Nanobody design against a bacterial acylphosphatase

Target, a bacterial acylphosphatase: MIAKKIRVFGRVQGIFFRHSSKIKANELGIRGYAQNREDGSVEIFVQGEDEAIENFVAWARKGPDSAEVKDIKIETIESEKKFNDFYIL

Starting nanobody, numbered sequentially along the chain: QVQLQESGGGLVQAGGSLRLSCAASGTTDSIQATGWYRQAPGKERELVAGIQSDGSPYYADSVKSRFTISRDNAKNTVYLQMNSLKPEDTAVYYCAADGRFFSEEDYWGQGTQVTVSS

Modelled complex:
Amino acid sequence: MIAKKIRVFGRVQGIFFRHSSKIKANELGIRGYAQNREDGSVEIFVQGEDEAIENFVAWARKGPDSAEVKDIKIETIESEKKFNDFYIL
Amino acid sequence: QVQLQESGGGLVQAGGSLRLSCAASGTTDSIQATGWYRQAPGKERELVAGIQSDGSPYYADSVKSRFTISRDNAKNTVYLQMNSLKPEDTAVYYCAADGRFFSEEDYWGQGTQVTVSS
């Protein structure tokens, strides 16, 4: 199990990015959260199996078709906190 | 807090039309977009259409020429006009809102069934 913190930039808030992230995460068996940040970005924390996380990251580079992702920043996190679901914050 | 109430679902023959309504109540000024997801049995929920507070619409490719989303600001209601319905449009349709500081339970309506018979 690995964890990543992802920050997506662009036209990403108010277009169902967090909703779509939860749906995708549930499909892949991933836990964590998605949160709107005040700078207009969406912060996504994901924890799960390595391949599931890589598939999620690949999806997040584009997001839902309603989004326009212009940049993505990814950080591998050594986290001991385990989430029991994927939350929209 | 935002509450969403769907209506307008039902049974219709292929080629027919339905109009779904999503009425929003509560702190509706915080809504940045309202939209529709659908979920067929055994399938994942997918975003079908959305409309931002500035009126900008979005449509999934599978429905783009057949569905029209619109908003009545005075009633805080979003409509989904569904024309030329196909059996594959059969699903539960959920209204959803996206906005600042929304929790998951504040984002979804209860769902309305649309069934398209061949």

All structures, and every gain, loss or lack of effect described here, were estimated by computation rather than measured.

The first variant carried Y58F in the binder's CDR2, and it outperformed the starting design in silico. Tyrosine had rested against target D65 and S66, whereas phenylalanine lay against I15, F16 and S66, and the backbone of binder D61 gained a hydrogen bond to D65. Losing the hydroxyl probably let the ring settle against the nonpolar side chains of this target loop. The variant became the parent, the best design so far and the basis for further edits.

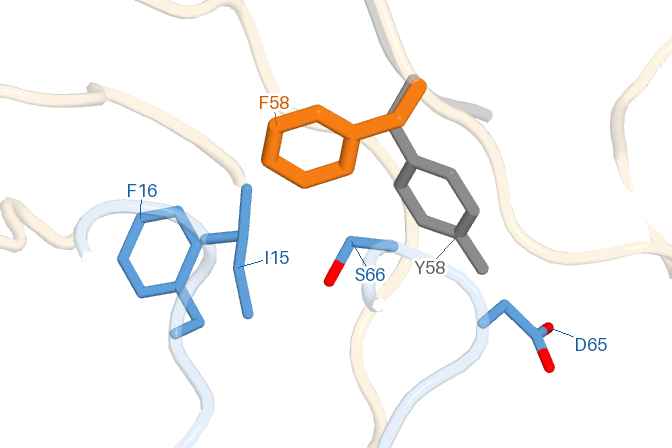
Y58F near target I15, F16, D65 and S66, with the old side chain in gray, the new one in orange and target residues in blue. Here and below, any dashes link polar atoms that lie close in one sampled model; only those that persist from model to model count as bonds in the text.

Q32G in CDR1 and G99W in CDR3 were together predicted to impair binding severely. In the parent, Q32 had only brushed target G14 and N36, while the backbone of G99 hydrogen-bonded to target R18. The variant could not be placed reliably on the target. Tryptophan may have been too bulky for a place where the backbone approached so closely, although the two edits were not separated.

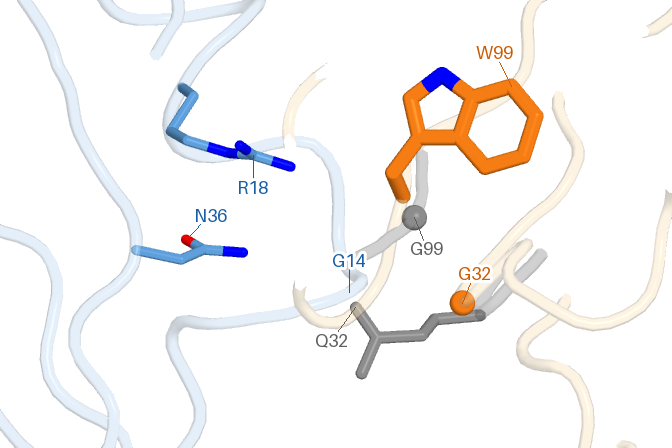
G99W and Q32G, with target G14, R18 and N36.

A variant combining A33L, F58S, D98I and E105Q underperformed the parent by a wide margin, and its binding mode was uncertain. Binder A33 and F58 had both touched target F16, while E105 had no lasting partner. In CDR3, D98 had hydrogen-bonded to the backbone of target I15 and F16 and formed a salt bridge with R18. An isoleucine side chain can do neither, which made D98I a plausible culprit, though serine also removed the ring at 58.

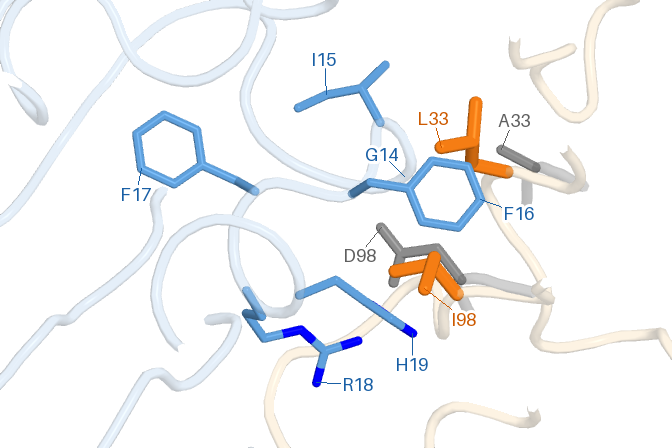
D98I and A33L laid onto the parent's pose, with target G14 through H19.

The CDR2 pair S53D and S56Y was predicted to improve binding. Position 53 stayed clear of the target, but tyrosine at 56 leaned against target R11, which serine had hardly reached. Binder A33 meanwhile lost its packing with target F16. An aromatic ring is a good partner for arginine's flat, charged end, so Y56 offered the likelier explanation, without being tested alone. Both edits were carried forward.

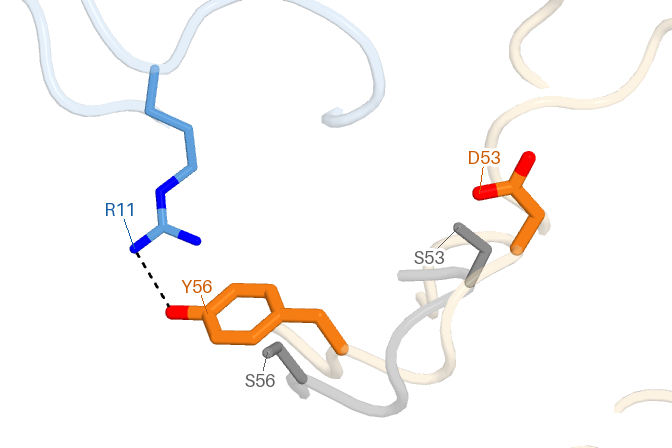
S56Y and S53D, with target R11.

With T34N, Y56S, F58Y and D106S, the next variant fell far below the parent in silico. Position 34 grazed target F16 as before. Serine at 56 let go of target R11, tyrosine at 58 returned from I15 and F16 to D65, and serine at 106 gave up the salt bridge that aspartate had made with K22. Binder Y37 also lost its hydrogen bond to target S20. New contacts elsewhere, including a hydrogen bond from binder R100 to target Q13, evidently did not compensate.

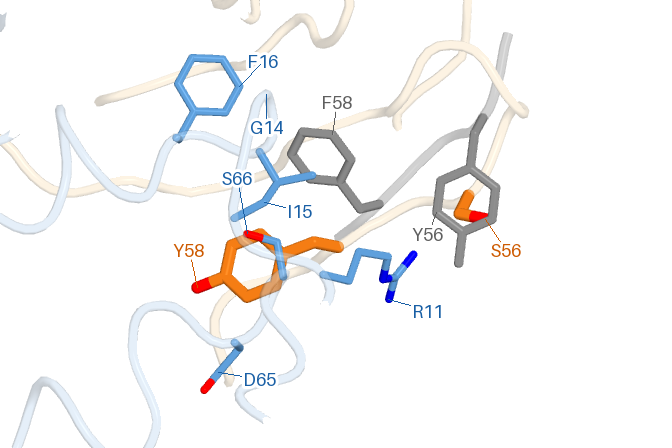
F58Y and Y56S, with target R11, G14, I15, F16, D65 and S66.

E104R in CDR3 left predicted binding essentially unchanged. Glutamate had made glancing contact with target I88, and arginine rested on L89. That a charge reversal mattered so little suggested a tolerant position beside the target's C-terminus. The parent was retained.

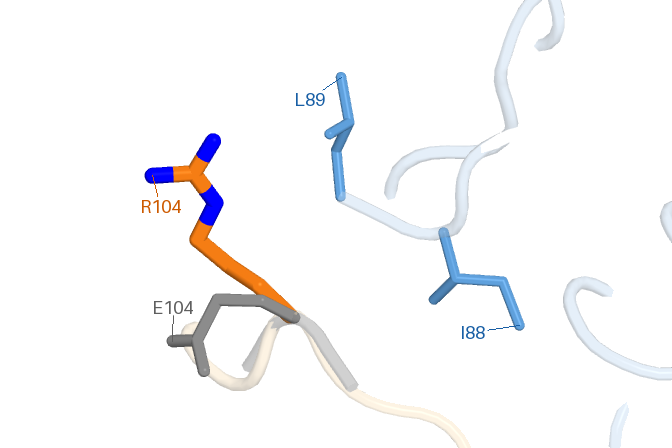
E104R beside target I88 and L89.

The CDR3 edits A97L and D106G caused a steep drop in predicted binding, and no dependable complex emerged. The backbone of A97 had hydrogen-bonded to target H19, and D106 had paired with K22 on the same helix. Leucine may have crowded the close backbone approach, while glycine removed the charge and could have loosened the loop. Either might have been enough.

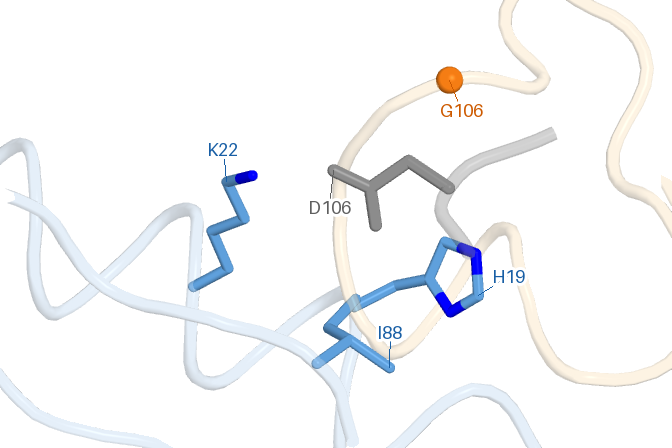
D106G laid onto the parent's pose, with target H19, K22 and I88.

T34I with F58L underperformed in silico. Isoleucine in CDR1 skimmed target F16 much as threonine had. Leucine at 58 kept target I15 and S66 but lost F16, even as binder A33 regained it and binder Y37 picked up H19. The lost contact between aromatic rings was a reasonable explanation, though T34I could have contributed.

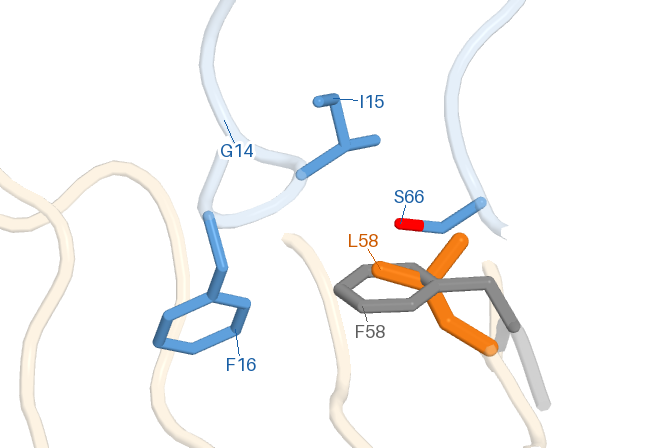
F58L with target G14, I15, F16 and S66.

A variant with F101V and E105I, both in CDR3, outperformed the parent in silico and replaced it. Phenylalanine had lain against target N36 and E38, whereas the smaller valine met R37 and E38. Isoleucine at 105 lightly touched target H19 and I88, where glutamate had made no stable contact. The loop may have fitted more comfortably. Binder E44 also moved away from the like charge of target E27, but that had happened in unsuccessful variants too.

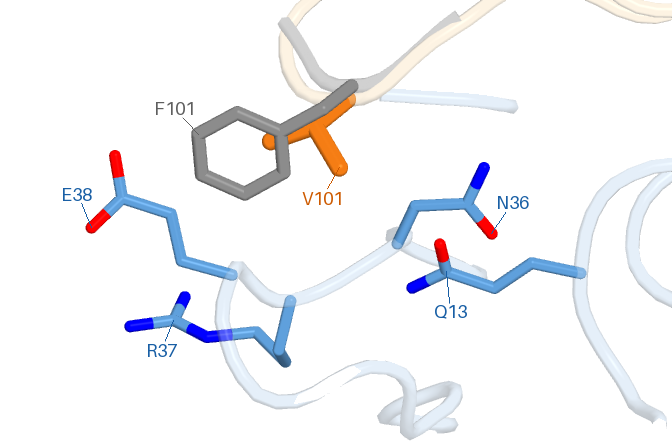
F101V with target Q13, N36, R37 and E38.

F58I, on its own, was predicted to weaken binding greatly. Like leucine, isoleucine held target I15 and S66 but not F16. The hydrogen bond from binder D61 to target D65 disappeared, as did the contact of binder A96 with F16, although A33 gained one. This single edit showed that hydrophobicity was insufficient at 58. Taken with the tyrosine and leucine variants, it pointed to a need for a flat, nonpolar ring that reached F16.

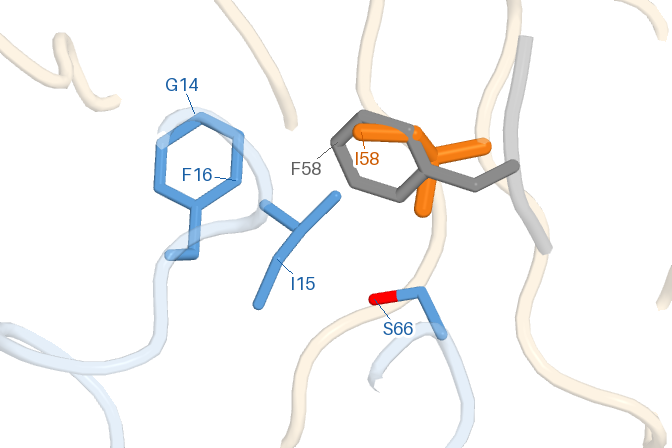
F58I with target G14, I15, F16 and S66.

Y56D, A96R, A97G and R100H together underperformed badly in silico, leaving the nanobody without a well-defined placement. In the parent, Y56 had covered target R11, A96 had sat against F16, the A97 backbone had bonded to H19, and R100 had been marginal. Forcing a long, charged arginine into alanine's place beside F16 seemed especially disruptive, but the blame could not be assigned to one edit.

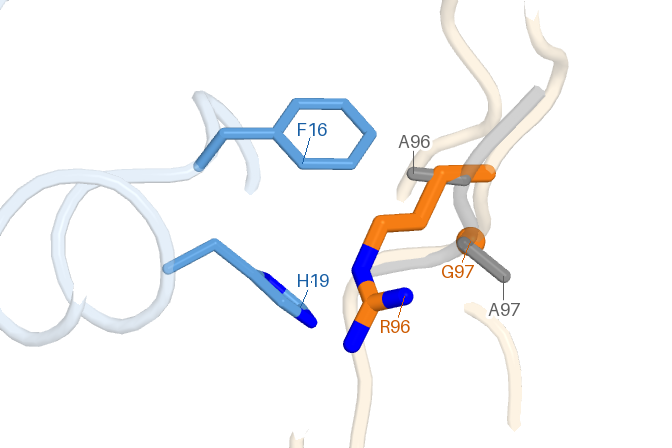
A96R and A97G, with target F16 and H19.

Predicted binding was about the same after Q32Y in CDR1. Glutamine had touched target G14, and tyrosine extended that contact to Q13. The site evidently had room for a ring, but the extra contact brought no clear benefit, and the edit was not kept.

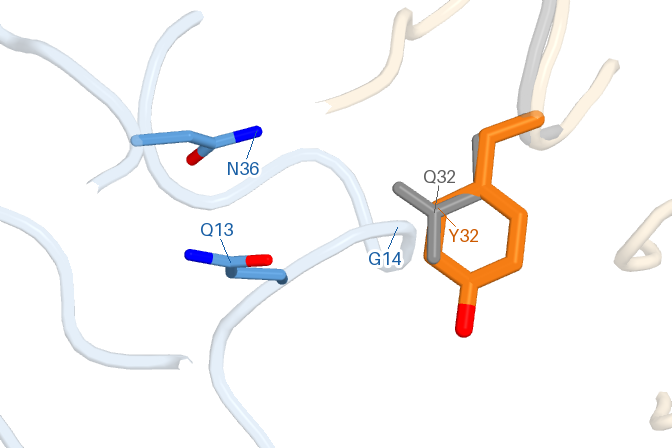
Q32Y near target Q13, G14 and N36.

At the neighboring CDR1 positions, A33Y and T34G were predicted to impair binding sharply, and the modelled complex was unreliable. A33 had lain at the edge of target G14 and F16, and T34 at the edge of F16. Such light contacts need not mean free space: tyrosine may have collided with the target loop, or glycine may have destabilized the binder's own strand.

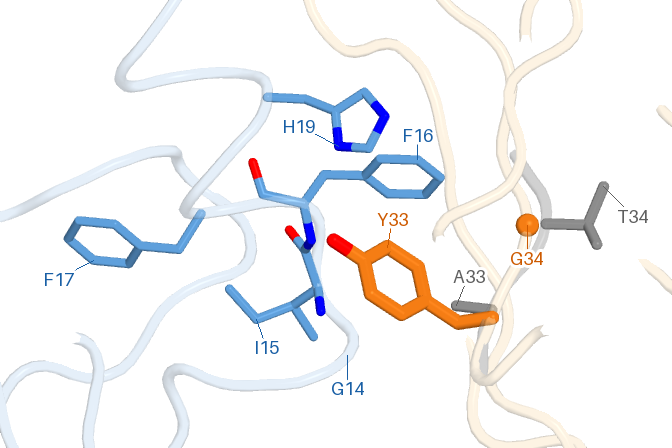
A33Y and T34G laid onto the parent's pose, with target G14, I15, F16, F17 and H19.

S30R in CDR1, combined with F102G in CDR3, outperformed the parent in silico. Position 30 engaged the target neither before nor after. Glycine gave up phenylalanine's contact with target E38, while binder E44 came to rest against target E27. These contacts did not explain the gain, which might have involved the shape of CDR3 or longer-range attraction. This variant became the parent.

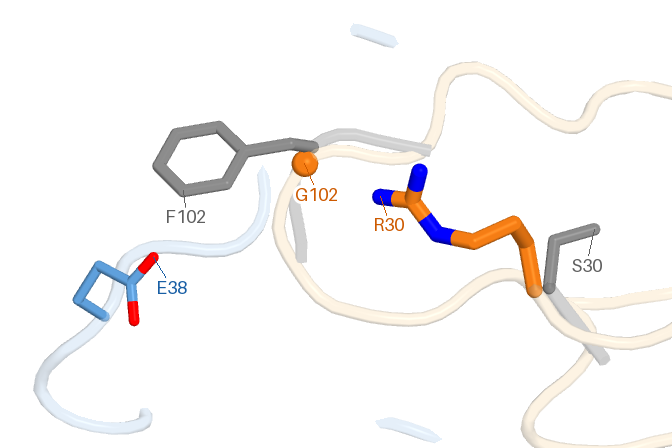
F102G and S30R, with target E38.

The variant with G55D and R100K performed on a par with the parent in silico. Position 55 in CDR2 remained out of contact, and lysine in CDR3 brushed target R18 and N36 just as arginine had. Binder F58 added a contact with target G14, to no apparent advantage. Neither edit was adopted at this point.

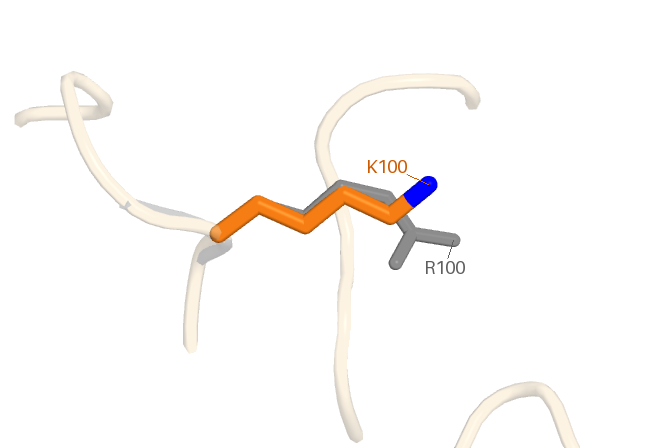
R100K, with no target residue close enough to be drawn.

D98R and R100E, both in CDR3, produced a large loss of predicted binding, with no trustworthy arrangement of the complex. R100 had been peripheral, but D98 had tied together the backbone of target I15 and F16 and the side chain of R18. Arginine could not accept those hydrogen bonds and would be expected to repel R18. This agreed with the variant containing D98I, although neither tested position 98 alone.

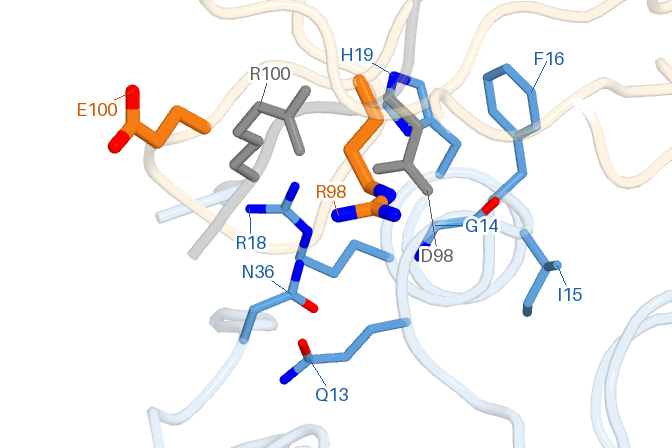
D98R and R100E laid onto the parent's pose, with target Q13 through F16, R18, H19 and N36.

T28I in CDR1 had no appreciable effect on predicted binding. Neither threonine nor isoleucine made a persistent contact with the target, so the added hydrophobic surface had no partner. The parent stayed as it was.

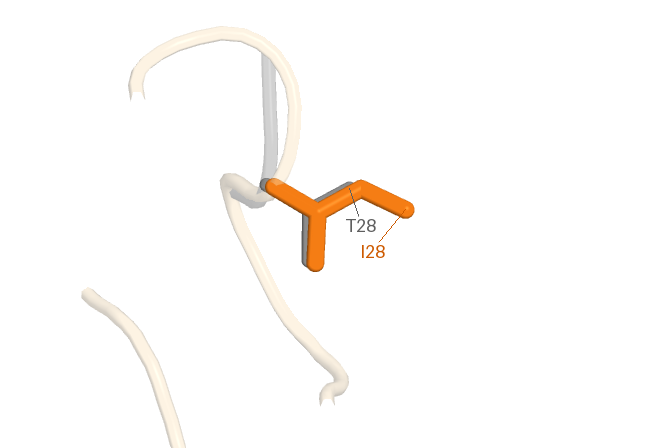
T28I, with no target residue near enough to be shown.

Combining D29F, G55D, E104K and Y107D was predicted to improve binding, and all were kept. Binder positions 29, 55 and 107 lay out of contact before and after. Lysine at 104 reached both target I88 and L89, where glutamate had met only L89. Binder D98 gained a hydrogen bond to the backbone of target G14 and lost its contact with H19. Lysine may have helped, but E104R had been neutral, as had G55D with R100K, so the source of the gain remained unclear.

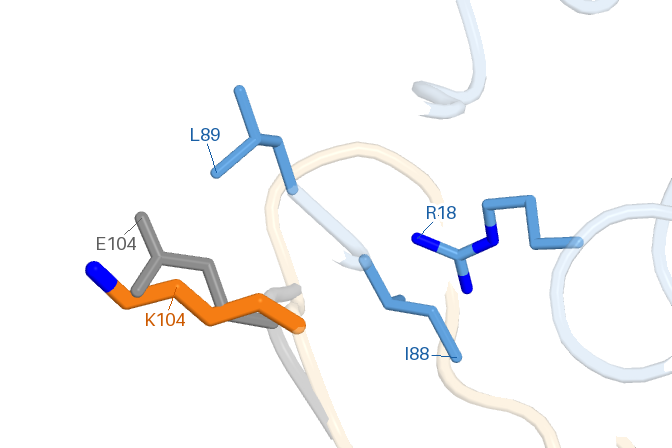
E104K with target R18, I88 and L89.

That variant was the best overall. It far outperformed the starting design in silico, and its interface was predicted with confidence.

Final nanobody: QVQLQESGGGLVQAGGSLRLSCAASGTTFRIQATGWYRQAPGKERELVAGIQDDDYPFYADSVKSRFTISRDNAKNTVYLQMNSLKPEDTAVYYCAADGRVGSKIDDWGQGTQVTVSS

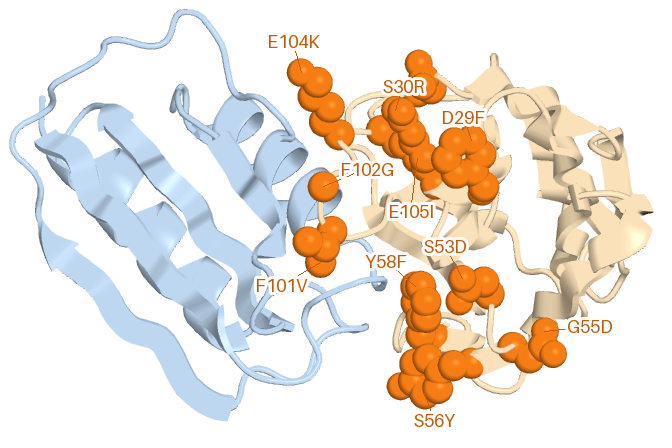
The final complex, with the target in pale blue, the binder in pale orange and side chains that differ from the start as orange spheres.

The predictions favored a binder built around the target's G14 to F16 loop and the adjoining helix. Target F16 was surrounded by binder Y37, L47, F58 and A96, with phenylalanine the preferred residue among those tried at 58. Binder D98 supplied a short, acidic side chain that bonded to the loop's backbone and paired with target R18. The backbones of binder A97, G99 and S103 held target H19 and R18, while the framework's Y37 bonded to S20 and W108 lay against H19.

Around this core, the favored designs had an aromatic Y56 against target R11, an acidic D106 opposite K22, a compact V101 by N36 to E38, and K104 along I88 and L89, although none of these was shown to help by itself. The predictions argued most directly against a branched aliphatic residue at binder position 58. From combined edits, they also cautioned against replacing D98 or D106, and against adding bulk at 33, 96, 97 or 99, where the small side chains probably allowed the two proteins to come close.